# Nanobody mutations against a DUF3846 domain-containing protein

The target, a DUF3846 domain-containing protein from Faecalibacterium: MERYVIVIPADEEQKARLVRCDDGDTCKLETLQELVGGCIETAESCLAANWAREDVDSIQLIVNEEGLLQELPFNERATDLYQYRYMSGIVGTAVLMAAREDELIGFAKPVCETICGEWDLALEEAGEECRCQTFSPD

The starting nanobody, numbered sequentially along its chain: QVQLQESGGGLVQAGGSLRLSCAVSGITLSRFNMYWYRQAPGKQRELVAIIFSTGIKFYADSAKGRFTISRDNTKNTVYLQMDNLKPEDTAVYYCNARRHLEKYWGQGTQVTVSS

Here is the predicted structure of the unmutated complex.
């Protein structure tokens, strides 16, 4: 099964995009580091685990560990998905993934489309037809 | 006073195994993200593995499938199990603890893999 991660740039003029996992169910460390622009850190999302539509422990935002030190721009869309958004915010590009046991994994493509549709993350066309599917979240 | 003390390095033949330990004092290990880095002579230091405070793990390509990072919070110690070692793994290995603006480094332990 192909899995994808949702990449949310801080620049709101850039659409979110799906990036296919390049290491089985997950992305290589180097890929995530390139996407966020540095060493990675996890931040808890406000999405309940059942948004993954499979048995996972949580949904996480992957961010640049030194984003504040590098003065990365505020990411309003990623902050809206952040568990503690009323206390602090997310800066720089964020990547949405699930956590299953001690591993980060991507989502099935229809799951990505449902999350993006429900959270108003307009998706960039990836060279193939990319449509938000209407699912009824539980 | 915060101290990170690596141990378990040494000389090993190619194909062998070593288990590195990083004993931590002065901080509560479970609140920190823990990293293993290595640096070979004449090369830049490179990240090998991460274990986040949540227990989530991540590996560089060079380590994946051969190395395993783990943590024992009751012993305040982080481990790196290194299997199927290759001469290219020869380096000084450093542990690193990070939380917010806090960063602490160990002194390193030498790993030498002979062919």

Every structure and binding outcome here comes from computation rather than experiment.

## The CDR2 loop

The starting nanobody is the first baseline, and it has no reliable pose, so its CDR2 residue F52 has no known partner. Is the F52E variant predicted to lose affinity for the target?

Yes, predicted affinity drops. The pose stays uncertain, so no contact explains the loss, though a negative charge may be unwelcome on a target already rich in acidic residues.

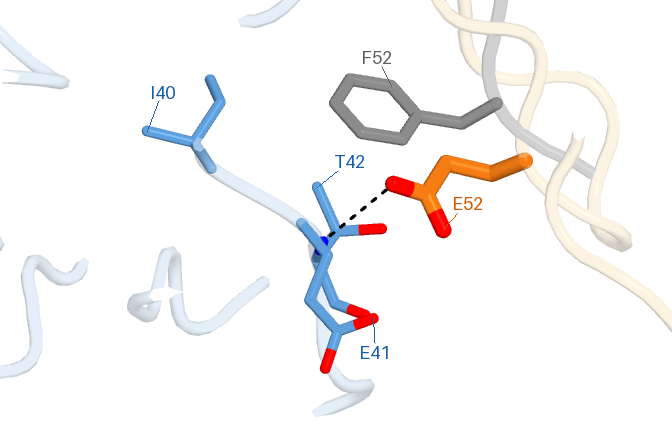
Binder mutation F52E near target I40, E41 and T42, with the old side chain gray, the new one orange and target residues blue. Dashes in these pictures mark polar contacts in a single prediction; a bond that most other predictions lack is treated as absent in the text.

Do F52H, F58W and Y59W, which replace CDR2 aromatics that have no defined contacts, together outperform the baseline in predicted binding?

No, the variant underperforms and finds no dependable pose. Tryptophan adds bulk and histidine adds polarity, but this step cannot separate their effects.

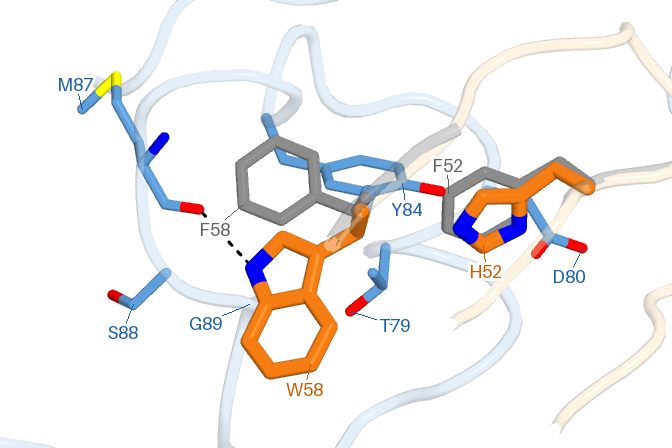
Binder mutations F58W and F52H with target T79, D80, Y84, M87, S88 and G89, the old binder laid onto the new pose.

How do F52Y and K57R in CDR2, with R98Y in CDR3, affect the modelled bound state, given that none of the old residues has an established partner?

The modelled bound state is destabilised, and the placement is still unclear. The CDR2 mutations are conservative while R98Y removes a positive charge, yet none can be singled out.

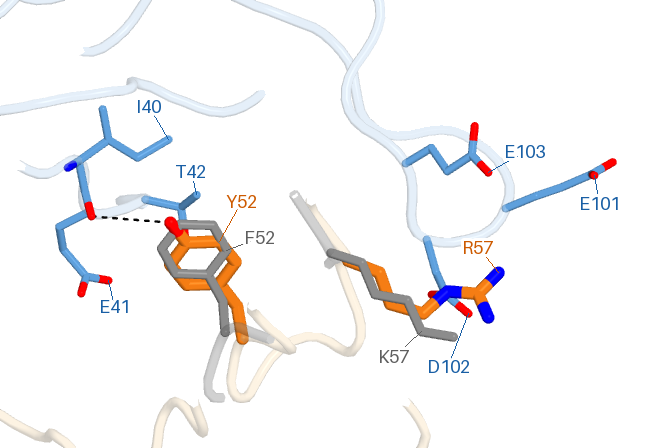
Binder mutations F52Y and K57R with target I40, E41, T42, E101, D102 and E103.

If F52D put a short acidic side chain in place of the still unassigned ring, would predicted binding suffer?

Yes, it would suffer. No trustworthy contacts emerge, but aspartate echoes glutamate: each adds negative charge and gives up a broad nonpolar surface.

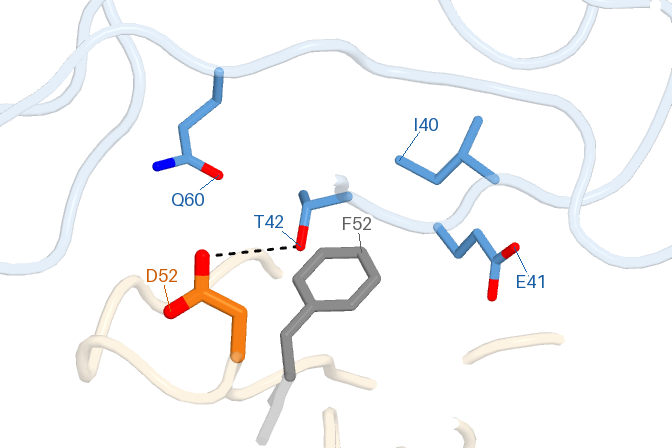
Binder mutation F52D with target I40, E41, T42 and Q60.

Is F52V, which swaps that same ring for a small nonpolar side chain, expected to lose affinity?

Yes, expected affinity falls, again without a settled pose. Valine is neutral, so charge cannot be the whole story. Phenylalanine's size and shape may matter, which would fit the losses with both acids too.

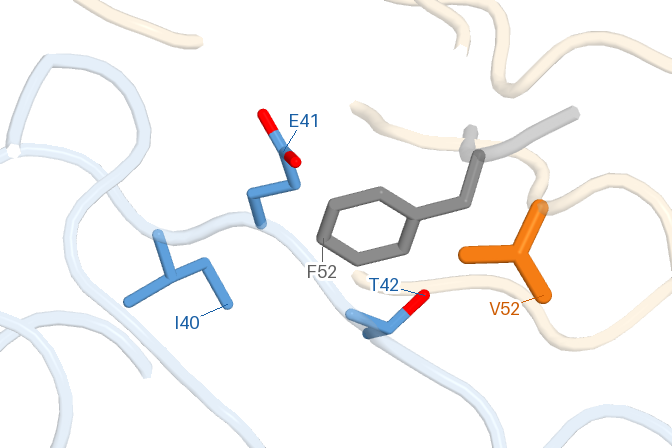
Binder mutation F52V with target I40, E41 and T42.

## Across CDR3 and CDR2

L101 in the binder's CDR3 has no identifiable partner in the baseline. Does L101I outperform it in predicted binding?

No, they perform about alike, and the baseline stays. The pose remains unresolved, and moving a branch within a nonpolar side chain probably changes little.

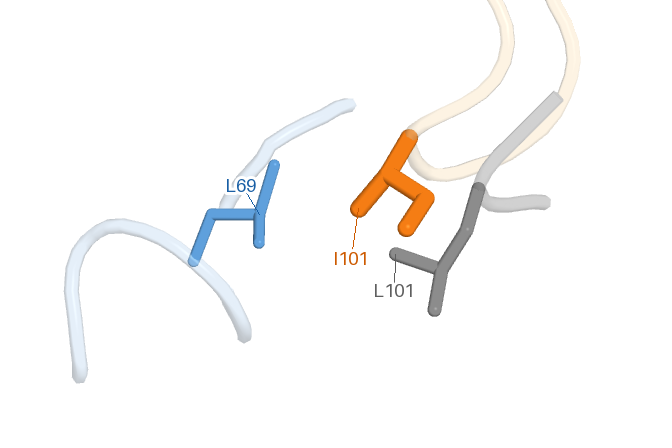
Binder mutation L101I with target L69.

What is the predicted impact on the bound state of Y59F, which takes the hydroxyl off a CDR2 tyrosine with no known contact?

The predicted bound state is essentially unaltered, so the mutation is not kept. F59 only grazes target L29, suggesting a place at the edge of the interface.

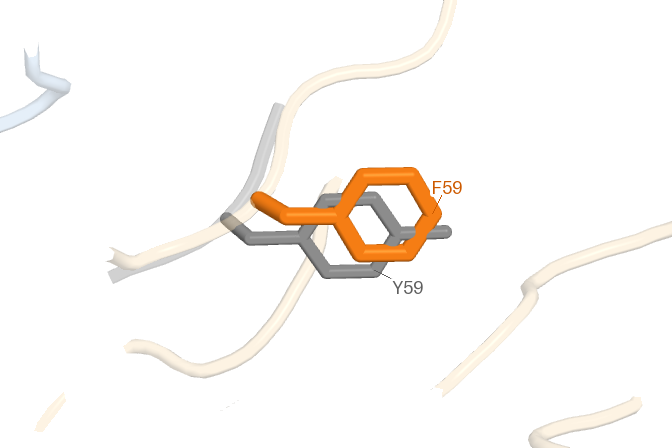
Binder mutation Y59F, with no target residue close enough to draw.

If G55I, K57N and F58H were made together, at CDR2 positions whose contacts are undetermined, would modelled binding suffer?

Yes, it would, and the variant has no convincing pose. Losing glycine's flexibility, lysine's charge or phenylalanine's nonpolar face could each contribute, but no contacts tell them apart.

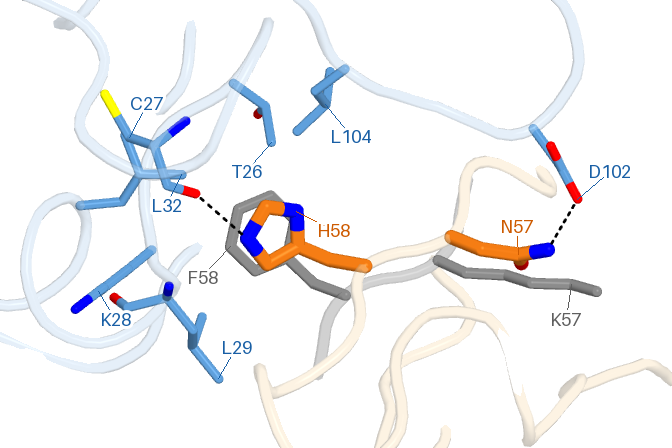
Binder mutations F58H and K57N with target T26, C27, K28, L29, L32, D102 and L104.

K103, in the binder's CDR3, likewise has no assigned partner. Does K103R lose predicted affinity?

No, it gains a great deal of predicted affinity and becomes the baseline. The nanobody now takes a defined pose, with R103 forming a salt bridge to E65 in a target loop. Both side chains are positive, so the difference probably lies in arginine's longer reach and flat guanidinium group, which pairs well with a carboxylate.

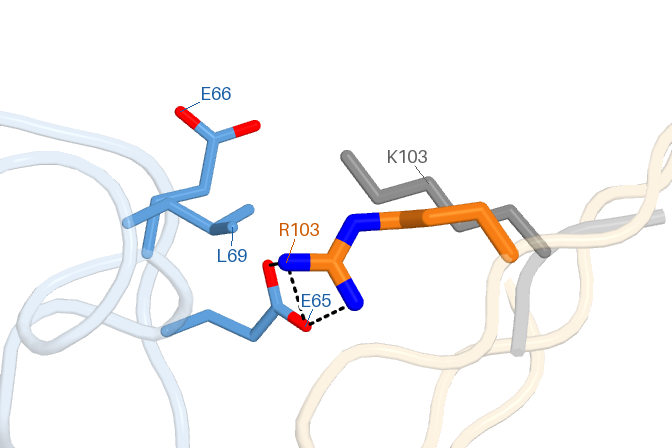
Binder mutation K103R with target E65, E66 and L69.

## The surface around target L29 and I40

In this baseline, F58 of CDR2 rests against target K28, L29, L32, I40 and L104. Is F58I predicted to outperform it?

Yes, by a wide margin, and F58I joins K103R in the baseline. I58 touches only L29, in a target helix, and I40, in a strand. A compact branched side chain may fit between these nonpolar residues and let the rest of the nanobody settle, where the ring holds it off. Touching more residues need not mean a better fit.

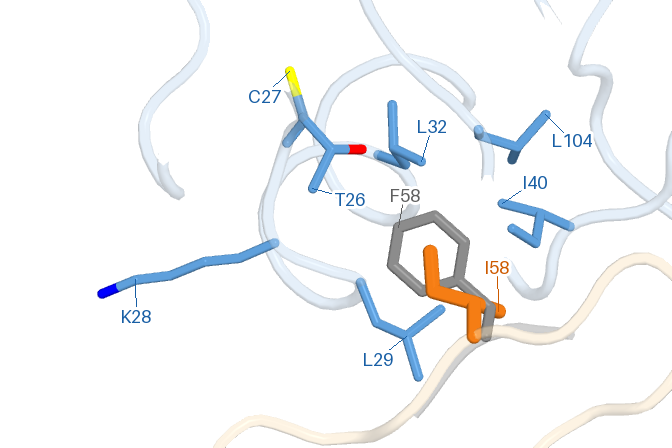
Binder mutation F58I with target T26, C27, K28, L29, L32, I40 and L104.

## The surface around target E65 and L69

The binder's G55 in CDR2 brushes target D102, while in CDR3 L101 lies against target L69 and R103 pairs with target E65. How do G55K, L101R and R103T together affect the computed bound state?

The computed bound state is destabilised, and the baseline stands. K55 still only skims D102, R101 still rests on L69, and T103 makes no lasting contact. Elsewhere, binder N33 gains a hydrogen bond to target E41, and binder Y35 leaves target C39. The lost salt bridge is the likeliest cause, though this step does not isolate it.

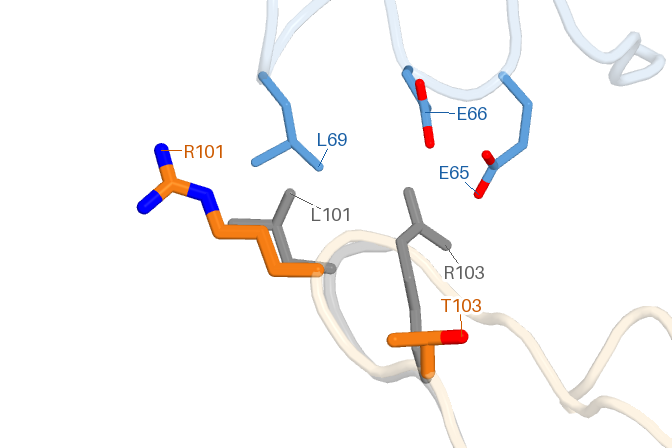
Binder mutations R103T and L101R with target E65, E66 and L69.

If L101T alone replaced the leucine that lies against target L69, would predicted binding suffer?

No, it would hold roughly steady, and the baseline is unchanged. T101 keeps the contact with L69 despite being smaller and more polar. Together with L101I, this suggests a tolerant position.

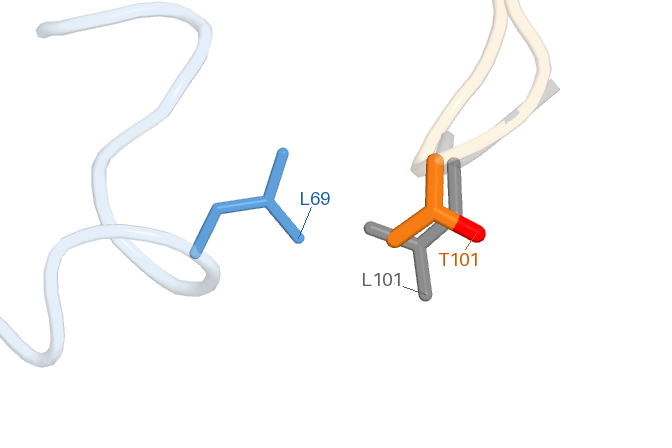
Binder mutation L101T with target L69.

Within CDR3, R98 forms a salt bridge with target E65, R99 has no persistent contact, and L101 touches target L69. Is a variant with R98K, R99L and L101D predicted to lose affinity?

No, it gains predicted affinity, and all of these mutations enter the baseline. K98 lies against E65 and hydrogen-bonds to its backbone, while L99 and D101 hold no steady contact. Binder Y35 trades its contact with target C39 for a hydrogen bond to E65, and binder N33 gains one to target E41. The reorganised polar network may explain the gain, but no single mutation can take the credit.

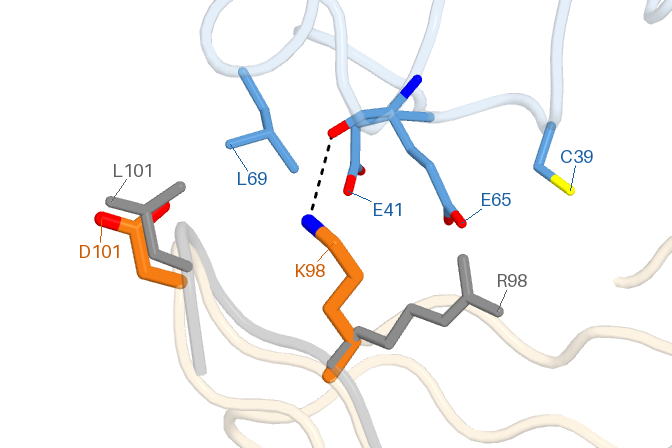
Binder mutations R98K and L101D with target C39, E41, E65 and L69.

The binder's R103 still pairs with target E65. Does R103T, made on its own, outperform the baseline in modelled binding?

No, it underperforms, so arginine stays. T103 is short and neutral and finds no stable partner. Binder K98 switches from lying against E65 to forming a salt bridge with it, which apparently does not compensate. This supports the idea that R103T hurt the earlier combination as well.

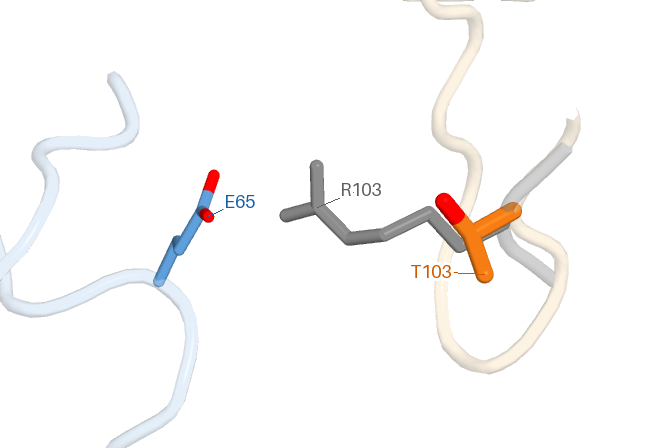
Binder mutation R103T with target E65.

## CDR2 against the target's helix and strands

The binder's I58 sits against target L29 and I40. What does the reversion I58F do to the predicted bound state, now that CDR3 has changed?

The predicted bound state is strongly destabilised, and isoleucine is retained. F58 again spreads across target K28, L29, L32, I40 and L104, and binder I50 now touches I40. However, framework residue D61 of the binder loses its backbone hydrogen bond with target E30. The ring plausibly nudges the nanobody out of position, in line with the earlier comparison of these side chains.

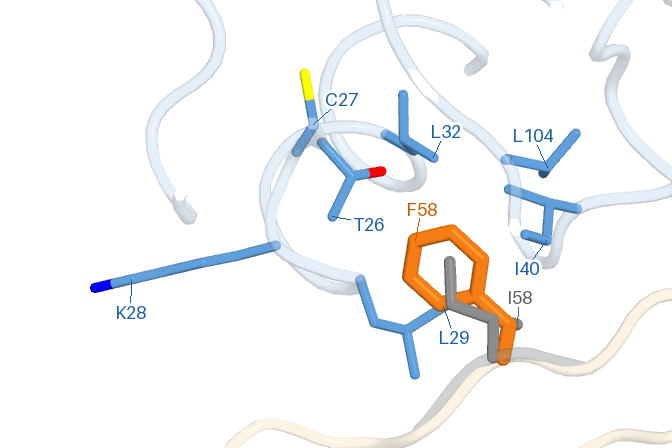
Binder mutation I58F with target T26, C27, K28, L29, L32, I40 and L104.

I56 of the binder's CDR2 nestles against Q60, A99 and L104, all in target strands. If I56H were made, would computed binding suffer?

Yes, it would suffer badly, and the mutation is dropped. The nanobody no longer has a reliable pose. A polar, flat imidazole probably suits this largely nonpolar spot poorly, though without a pose that remains an inference.

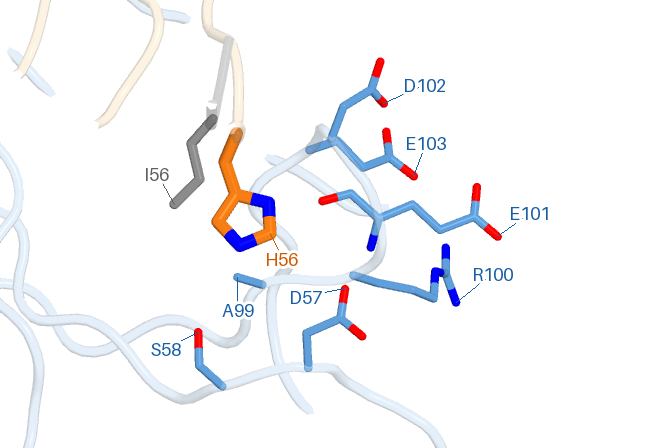
Binder mutation I56H with target D57, S58, A99, R100, E101, D102 and E103.

## What the target wants from a binder

The best design carries F58I, R98K, R99L, L101D and K103R. It has a confidently modelled interface and is predicted to bind far better than the start.

Its sequence: QVQLQESGGGLVQAGGSLRLSCAVSGITLSRFNMYWYRQAPGKQRELVAIIFSTGIKIYADSAKGRFTISRDNTKNTVYLQMDNLKPEDTAVYYCNAKLHDERYWGQGTQVTVSS

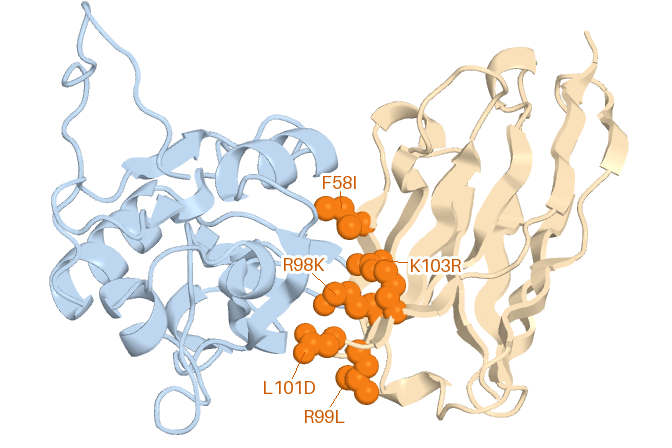
The final complex, with the target pale blue, the binder pale orange and side chains that differ from the start as orange spheres.

The predictions favor a nonpolar CDR2 core of the right shape. Binder position 58 does best with isoleucine against target L29 and I40, with framework L47 also touching L29. Position 56 prefers isoleucine to histidine against target Q60, A99 and L104. F52 covers target I40, E41 and T42; every variant replacing it fares worse, although all those comparisons come before a defined pose.

Around that core, the predictions favor positive and hydrogen-bonding side chains facing the target's acids. Arginine at binder position 103, paired with target E65, is the best supported, beating both lysine and threonine. Binder K98 and Y35 also hydrogen-bond to E65, and N33 to target E41. Binder K57 forms a salt bridge and a backbone hydrogen bond with target D102, binder K64 pairs with target D23, and binder D61 contacts target K28 and E30. None of these supporting residues is tested alone.

Binder position 101 appears permissive, and position 59 seems not to need its hydroxyl. The predictions argue against phenylalanine at 58, histidine at 56, an acid or valine at 52, and giving up arginine at 103.